# Fitting a helical minibinder to a DUF4402 protein

The binding site on the DUF4402 domain-containing protein of *Roseospirillum parvum* poses a problem of mixed chemistry. Its strands and loops present aromatic and aliphatic side chains alongside positively charged lysine and arginine, so a binder has to meet oily and charged groups with one surface. Here a 65-residue minibinder was mutated against that site, each mutant being built on the running best. All structures and binding outcomes came from a predictive model, and none was measured.

Target sequence: MWLALGVFLGAPALAGEPGSASASGRASATVLPAPLQTQERHPLFLGQVITGPAGGWVEARPNAGVDFGGAAWPLAGRSVFRPARYRIVGQPGAGYRVDAGPIQTKQWAAPSGREPVVETLFFWSENAAREGAQGILDRQGEDTLLVGARLDLKGPGLLGVWVGSIELTVGYD

Starting binder sequence: MTVKEQIRRAVGGDIRKDPDAYAAMLDKGAEDIAPLLDDEELEELRELHELTMEVVEDIKEEQAQ

Modelled complex:
């Protein structure tokens, strides 16, 4: 009631009262989840892959092994894979989604014109224990998110060491 | 097939084009990557770097004959 009449102007529009703007702010603060935060703990690391002239691919899933196809194979029967690792912090018990932004890459040996191409990213939330771009925060409001990739490899070549640092955006479900 | 033979087969062509340029690329790549690696990954990089540089030197010697 602006009878207070002295309504002021510019703030009419609240369906509630001025105290309700405060209560609305209080209610908003009460219902708003804690801010979601991400911290990269380790970049994605892949290495020791040989590629023949026909080219190939390497596929490293965060909760599984490394697979190869086409003319790609592990150097001396060994491959190296360490998933990217992110600490996710936010509202206890809440679900969240992941969206991948740009990937900053570095390579030990990358002849021009034959750089690996990131074909696909794979996500694994430790709390949700499933592959997919979704996770869940535990009772402490924390989760670990692992990220793997499929790379298309142009040949011939040696993927000695490849490092991918992925910008992630997370949002509550 | 040995590790060096596998390396040579994969990148020998690139090395032959300009062995000194290839070696410089490996050194720069190692410098760029090393800060991102843990100790185990660094040791693997060092091992791979050394073997590949041996291939570079072998090819340089062959070209000098």
């Amino acid at each position: 009631m602006w009878l207070a009449l002295g309504v002021f102007l510019g703030a009419p529009a609240l369906a509630g009262e001025p105290g309700s703007a405060s209560a609305s702010g209080r209610a908003s603060a009460t219902v708003l989840p804690a801010p979601l935060q991400t911290q990269e703990r380790h970049p994605l690391f892949l290495g020791q892959v040989i590629t023949g002239p026909a080219g190939g691919w390497v596929e490293a899933r965060p909760n599984a092994g490394v697979d190869f196809g086409g003319a790609a194979w592990p150097l001396a029967g060994r491959s190296v894979f360490r998933p990217a690792r992110y600490r996710i912090v936010g509202q206890p018990g809440a679900g969240y989604r992941v969206d991948a932004g740009p990937i900053q890459t570095k390579q030990w040996a990358a002849p021009s014109g034959r750089e690996p191409v990131v074909e696909t990213l794979f996500f694994w939330s430790e709390n949700a224990a499933r592959e997919g771009a979704q996770g869940i925060l535990d009772r402490q409001g924390e989760d670990t998110l692992l990220v793997g990739a499929r790379l298309d490899l142009k040949g011939p070549g040696l993927l000695g060491v490849w490092v991918g640092s992925i910008e992630l955006t997370v949002g509550y479900d | 097939m040995t590790v060096k033979e596998q390396i040579r087969r994969a990148v020998g062509g690139d090395i032959r084009k300009d062995p000194d340029a290839y070696a410089a690329m490996l050194d720069k790549g190692a410098e760029d990557i090393a800060p991102l690696l843990d100790d185990e990954e660094l040791e693997e990089l060092r091992e791979l770097h050394e073997l590949t540089m041996e291939v570079v030197e072998d090819i340089k010697e062959e070209q000098a004959q």

At the start, the binder's first helix lay against target I50, L75 and L158. Its second followed the target from K106 to A109, while the next loop and the third helix met target F45, R82, W108 and V161.

## Q6E

Q6E left predicted binding essentially unchanged. In helix 1, glutamate kept the glutamine's contact with target L75 and its hydrogen bond to the A76 backbone, and also reached I50. The two side chains have similar shapes, and the added charge seemed to matter little. The starting design remained the running best.

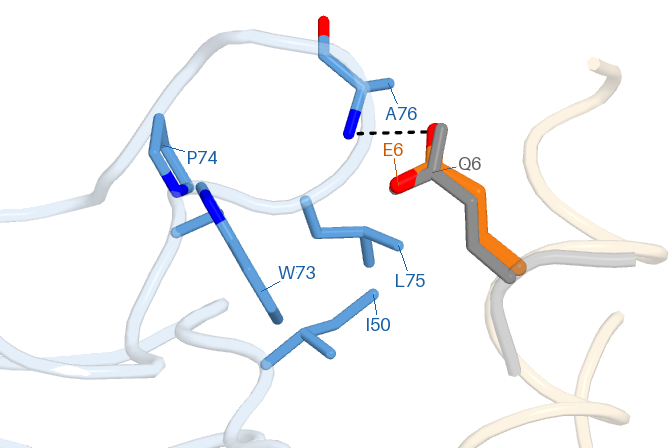
Q6E beside target I50, L75 and A76, with the old side chain in gray, the new one in orange and target residues in blue. The close-ups each come from a single predicted structure, whose polar contacts are dashed; the discussion ignores those that don't recur across predictions.

## D14A and D32S

This double mutant ranked lower and was set aside. Alanine removed the salt bridge between binder D14, in helix 1, and target R114, whereas position 32 in helix 2 only grazed target K106 with either side chain. The lost charge pair is the likelier cause, although the substitutions were not separated.

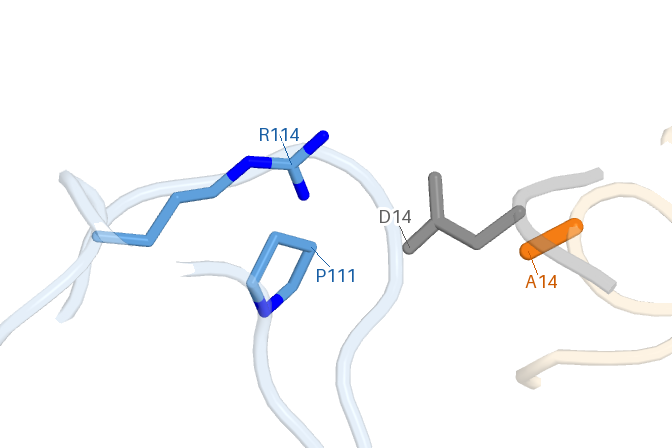
D14A with target P111 and R114.

## G29F

Predicted binding was greatly reduced by G29F. The helix 2 glycine had lain just within reach of target Q107 and W108, and with phenylalanine there the binder could not be placed reliably. A rigid aromatic ring may have been too bulky for the space, and the mutant was dropped.

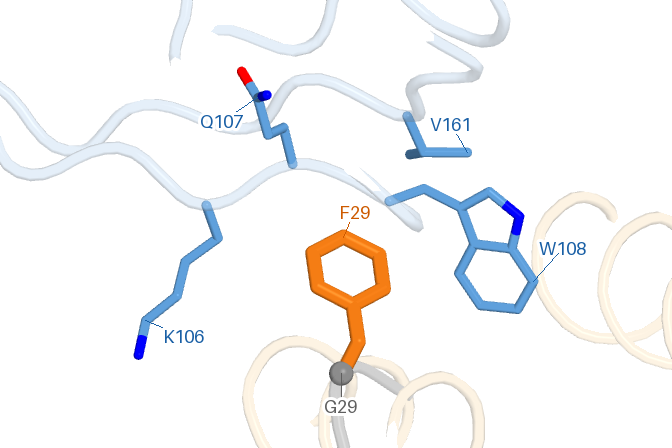
G29F with target K106, Q107, W108 and V161.

## A10M, I33F, D38L and E44L

Together these substitutions ranked far lower, and none was kept. Binder M10 and F33 touched the same target residues as their smaller predecessors. In the binder's loop, L38 still met target R82 but could not form the aspartate's salt bridge, while L44 in helix 3 settled against target R78 and V80. Removing acids near arginines may have hurt, as may crowding at positions already filled.

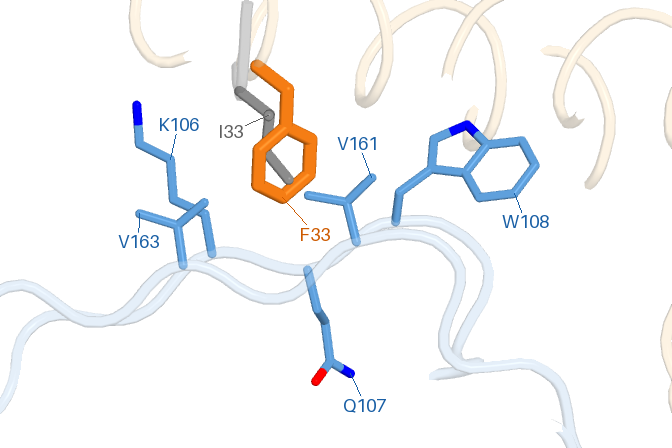
I33F among target K106, Q107, W108, V161 and V163.

## D14S, L26S, A30F and I33Y

Predicted affinity was much lower for this mutant, which had no dependable bound arrangement and was discarded. The serines replaced the acid that paired with target R114 and the leucine that covered target W108 and A109. Helix 2 also gained rings at position 30, near target W108, and position 33, over target V161 and V163. Lost contacts and added bulk could both have contributed.

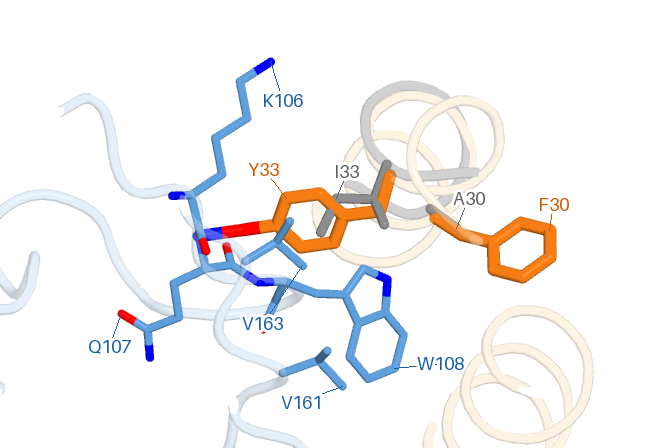
I33Y and A30F with target K106, W108, V161 and V163.

## D14E, L26M, L48N and T52K

This combination ranked far below the running best and was not retained. Binder E14 lost the bridge to target R114 despite keeping the charge, suggesting that side-chain length mattered. Binder M26 gave up the leucine's contacts with target W108 and A109, including a backbone hydrogen bond. In helix 3, the polar N48 and K52 also left target W108, the former for target Q48 and L75 and the latter for L159. Uncovering the tryptophan plausibly added to the loss.

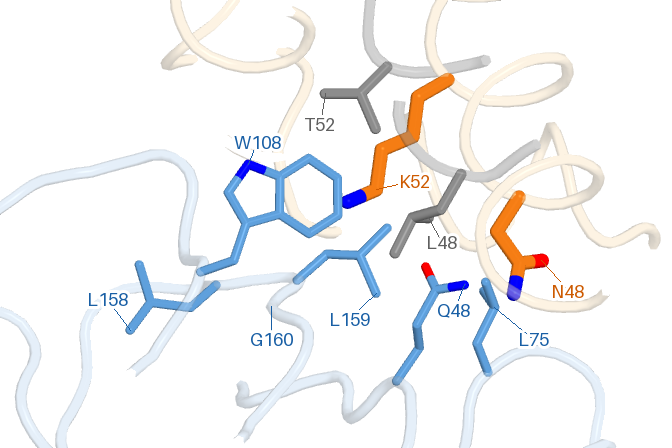
L48N and T52K with target Q48, L75, W108 and L159.

## H49F

With H49F, predicted binding was about the same. Phenylalanine in helix 3 rested against target W108 as histidine had, so either ring appeared acceptable there. Elsewhere, binder I7 lost target L158 and binder I33 lost target W108. The histidine stayed.

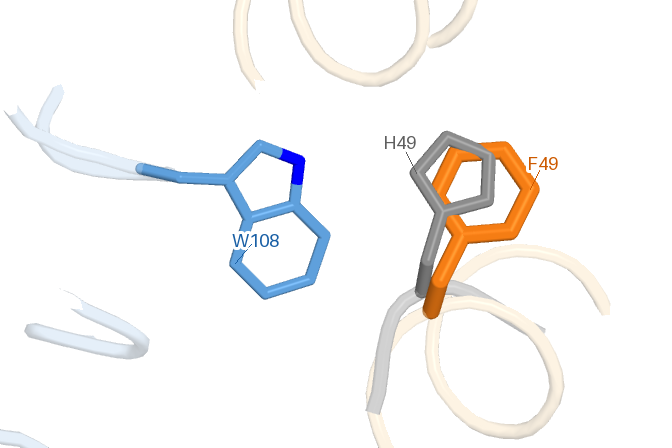
H49F beside target W108.

## T52Y

T52Y sharply reduced predicted binding and was rejected. The helix 3 threonine had touched target W108, and tyrosine extended that contact to A109 and L158. However, binder A10 parted from target I50, and binder L45 from target V161. The larger residue may have shifted the whole binder, showing why a local gain must be read alongside the rest of the interface.

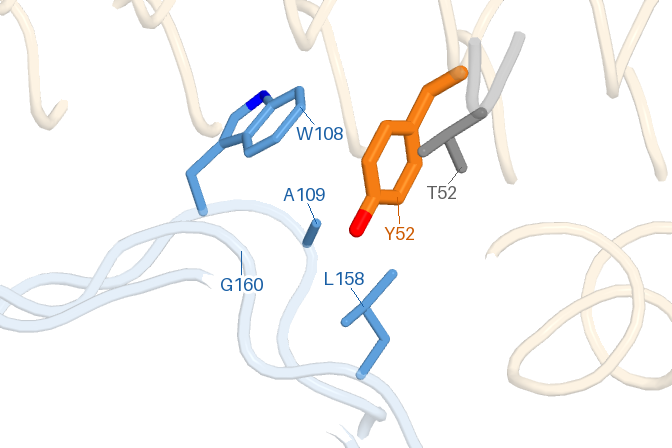
T52Y with target W108, A109, L158 and G160.

## L26E, E41A, E44K and L45M

The mutant ranked far lower, gave no trustworthy complex and was abandoned. L26E put a charge where leucine had covered target W108, and E41A removed a salt bridge to target R82. E44K reversed a charge near target Q48 and V80, while L45M altered a contact with target W108 and V161. Burying an unpaired acid is generally costly, but no single cause could be assigned.

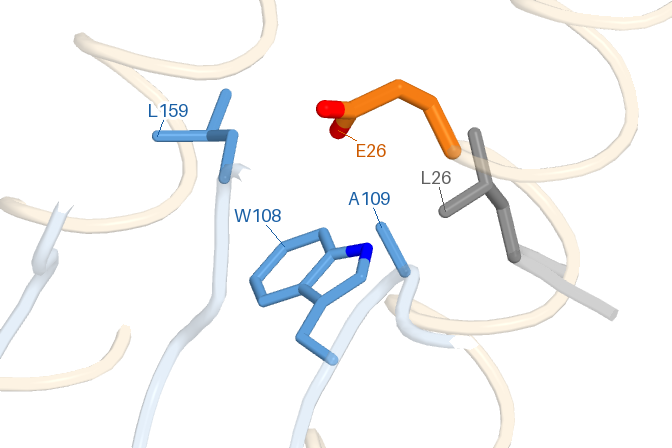
L26E with target W108, A109 and L159.

## L26M, G29L, L48Y and T52F

Predicted affinity fell steeply with this set, and the running best stood. All four binder positions had bordered target W108, from helices 2 and 3, and the mutant's placement was uncertain. Their combined bulk may have overfilled the space around the tryptophan, which says little about any one substitution.

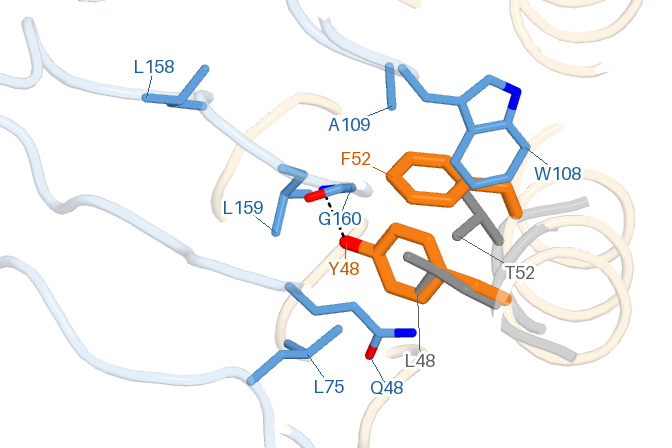
L48Y and T52F with target L75, W108, L158 and G160.

## V3F and G29W

This pair ranked much lower and was not carried forward. Binder V3 had touched target L75, and binder G29 had skimmed target Q107 and W108, but no reliable complex emerged with the rings in place. The result echoed G29F and fitted a poor tolerance for aromatics at position 29, though V3F may have contributed.

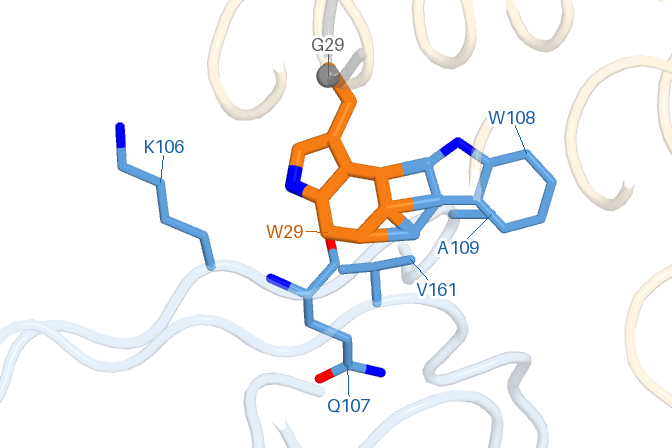
G29W with target Q107, W108, A109 and V161.

## D32W and L37W

The two tryptophans greatly reduced predicted binding, and neither was adopted. Binder D32 had lain at the fringe by target K106, while L37 in the binder's loop had nestled against target F45 and V161. Tryptophan may have been too large for that hydrophobic niche, but the mutant's position was too uncertain to tell.

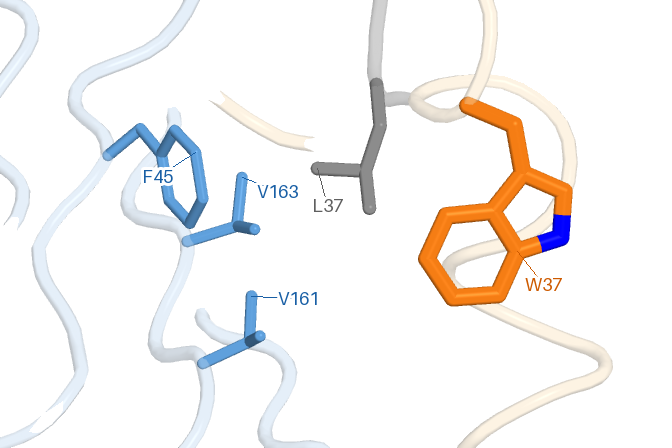
L37W with target F45, V161 and V163, the mutant being overlaid on the earlier design's pose.

## Q6E and L36D

Predicted binding improved, and this mutant became the running best. Binder E6 preserved the contacts with target L75 and A76. At the end of helix 2, D36 stayed against target K106 and V163, as leucine had, and added a salt bridge to the lysine. Binder D32 also gained a backbone hydrogen bond with that lysine. Because Q6E alone had been neutral, L36D probably supplied the gain, by offering a countercharge that leucine could not.

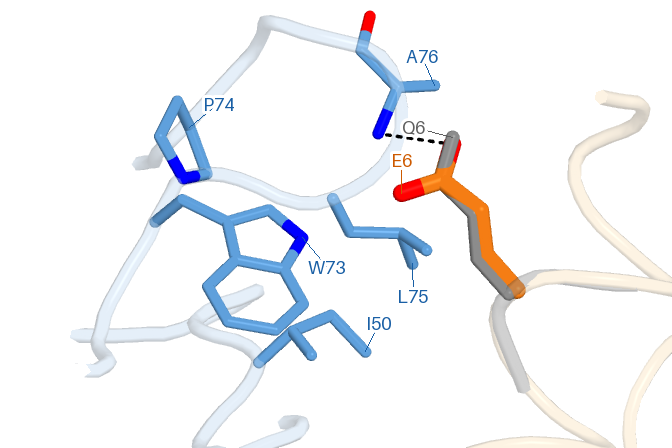
Q6E with target W73, P74, L75 and A76.

## V3I and D14S

Against the new running best, this pair ranked lower and was dropped. Binder I3 kept target L75 and reached A76, but binder S14 exchanged the salt bridge with target R114 for a glancing contact with G157. As with D14A, the missing charge pair was a plausible cause, though it was not isolated.

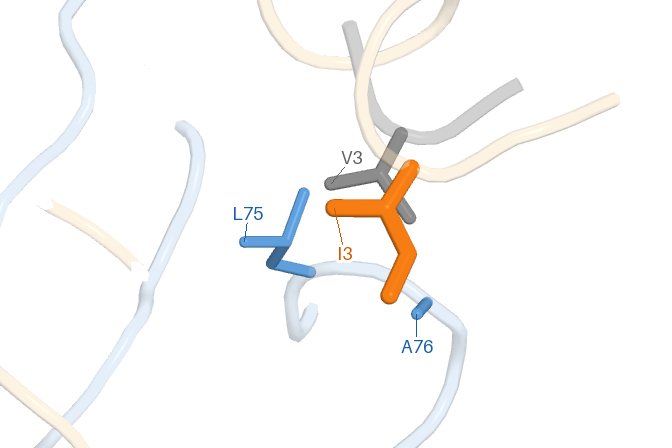
V3I beside target L75 and A76.

## G29L, E41L, R46Q and L51A

This mutant ranked higher, and all four substitutions were carried forward. Binder L29 lay against target W108, which glycine had scarcely reached. Binder L41 remained against target F45 and R82 but gave up the salt bridge, and binder positions 46 and 51 made no lasting target contact before or after. Better hydrophobic cover of the target's rings may have outweighed the losses, which included contacts from binder M25 and L26 to target A109. No substitution can take sole credit, but G29L, earlier part of a losing set, was evidently acceptable in this company.

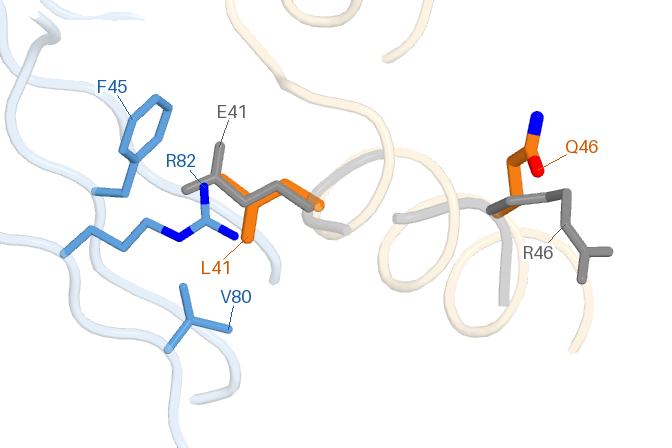
E41L and R46Q with target F45, V80 and R82.

## D38F and L45T

Predicted affinity was far lower for this pair, which yielded no credible complex and was discarded. D38F removed the loop acid that paired with target R82. L45T put a shorter, more polar residue where leucine had spanned target W108 and V161. Either change could have undermined the interface.

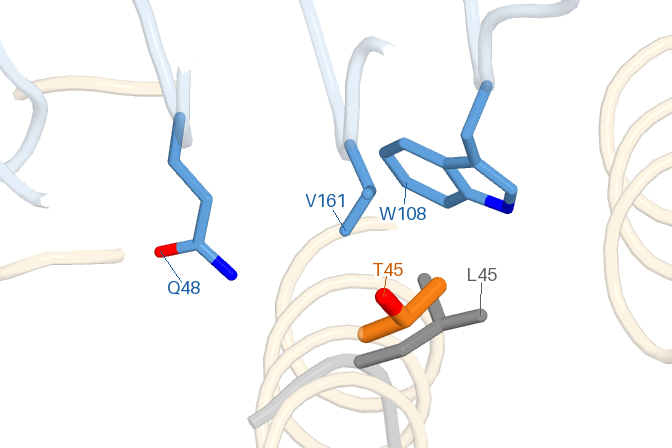
L45T with target Q48, W108 and V161.

## K28E

K28E improved predicted binding and joined the running best. Neither lysine nor glutamate at this helix 2 position held a target contact, so direct interactions did not explain the gain. Elsewhere, binder I7, L29 and D36 picked up target L158, A109 and V163 respectively, while binder E44 lost a salt bridge to target R78. The charge reversal may have suited the basic site at longer range or subtly repositioned the helix.

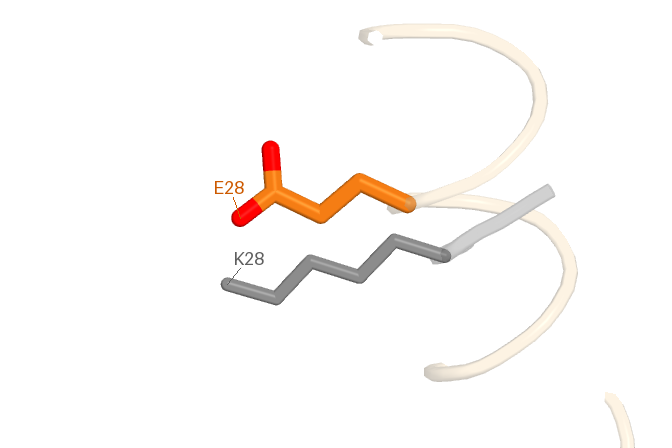
K28E, with no target residue near enough to be drawn.

## L45W

L45W ranked far lower, so leucine was kept. The new tryptophan in helix 3 still touched target W108 and V161, but the contacts that had appeared with K28E were lost, and helix 1 made new ones with target W73 and P111. The large ring probably fitted only by displacing the binder. Together with the L45T mutant, this suggested a preference for a medium-sized hydrophobic residue.

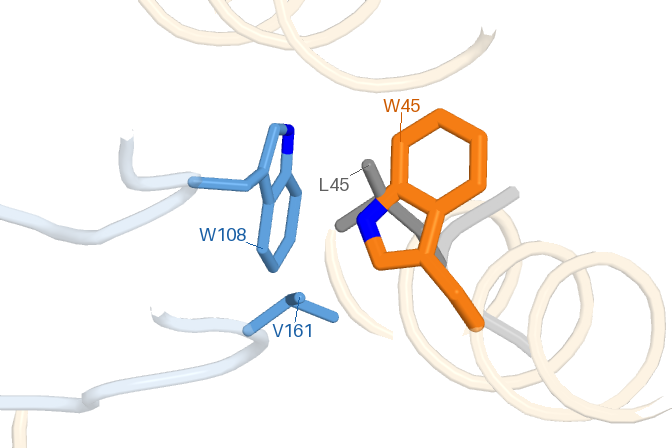
L45W with target W108 and V161.

## D14N

Predicted binding was reduced by D14N, and aspartate stayed. Asparagine lost the salt bridge to target R114 and merely brushed P156, while binder L29 slipped from target A109. Since asparagine is close to aspartate in size but uncharged, this single substitution gave the clearest evidence that the charge mattered.

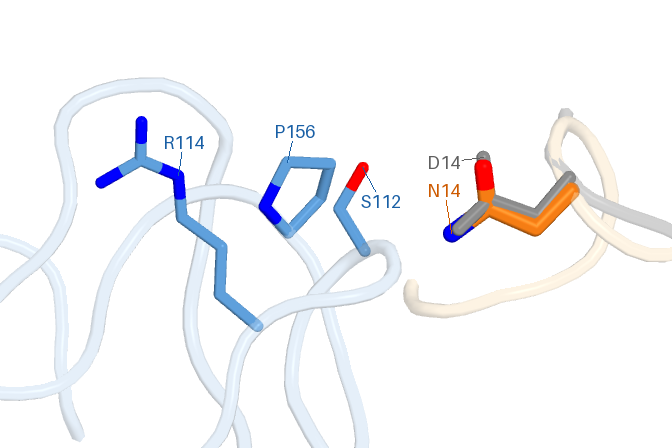
D14N with target S112, R114 and P156.

## The resulting design and the target's preferences

The best design overall carried Q6E, K28E, G29L, L36D, E41L, R46Q and L51A. It ranked far higher than the start, and its interface was predicted with confidence.

Final binder sequence: MTVKEEIRRAVGGDIRKDPDAYAAMLDELAEDIAPDLDDELLEELQELHEATMEVVEDIKEEQAQ

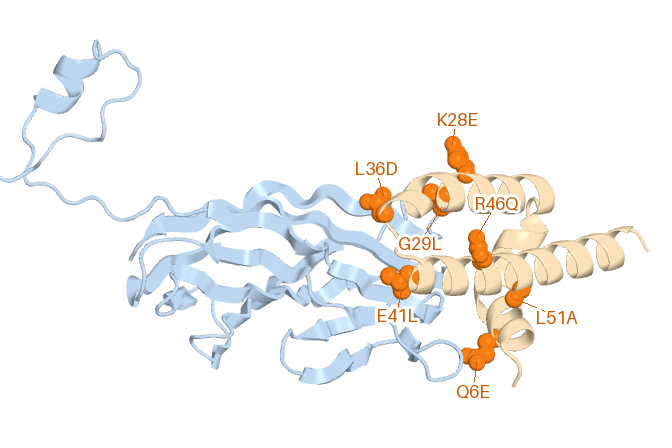
The whole final complex, with the target in pale blue, the binder in pale orange and side chains that differ from the start as orange spheres.

The predictions favor a hydrophobic center built mainly from medium-sized aliphatic side chains. Binder L26, L29, L45 and L48 surrounded target W108, joined by position 49, where histidine and phenylalanine served about equally. Binder I33, L37 and L41 between them covered target F45, V161 and V163, while V3, I7, A10 and V11 in helix 1 met target L75, L158, I50 and G157.

Around that center, they favor acids facing the target's basic residues: aspartate at binder position 14 for R114, aspartate at 36 for K106, and binder D38 and E40 for R82. Glutamate was also preferred to lysine at binder position 28, even without a direct contact.

They disfavor replacing binder D14 and placing aromatic rings at binder positions 29, 45 or 52. More tentatively, since the evidence came from combined substitutions, they disfavor rings at 33 and 37 and polar residues at 26, 45 and 48. The preferred binder covers the target's tryptophan without crowding it and offers negative charge to the site's lysine and arginines.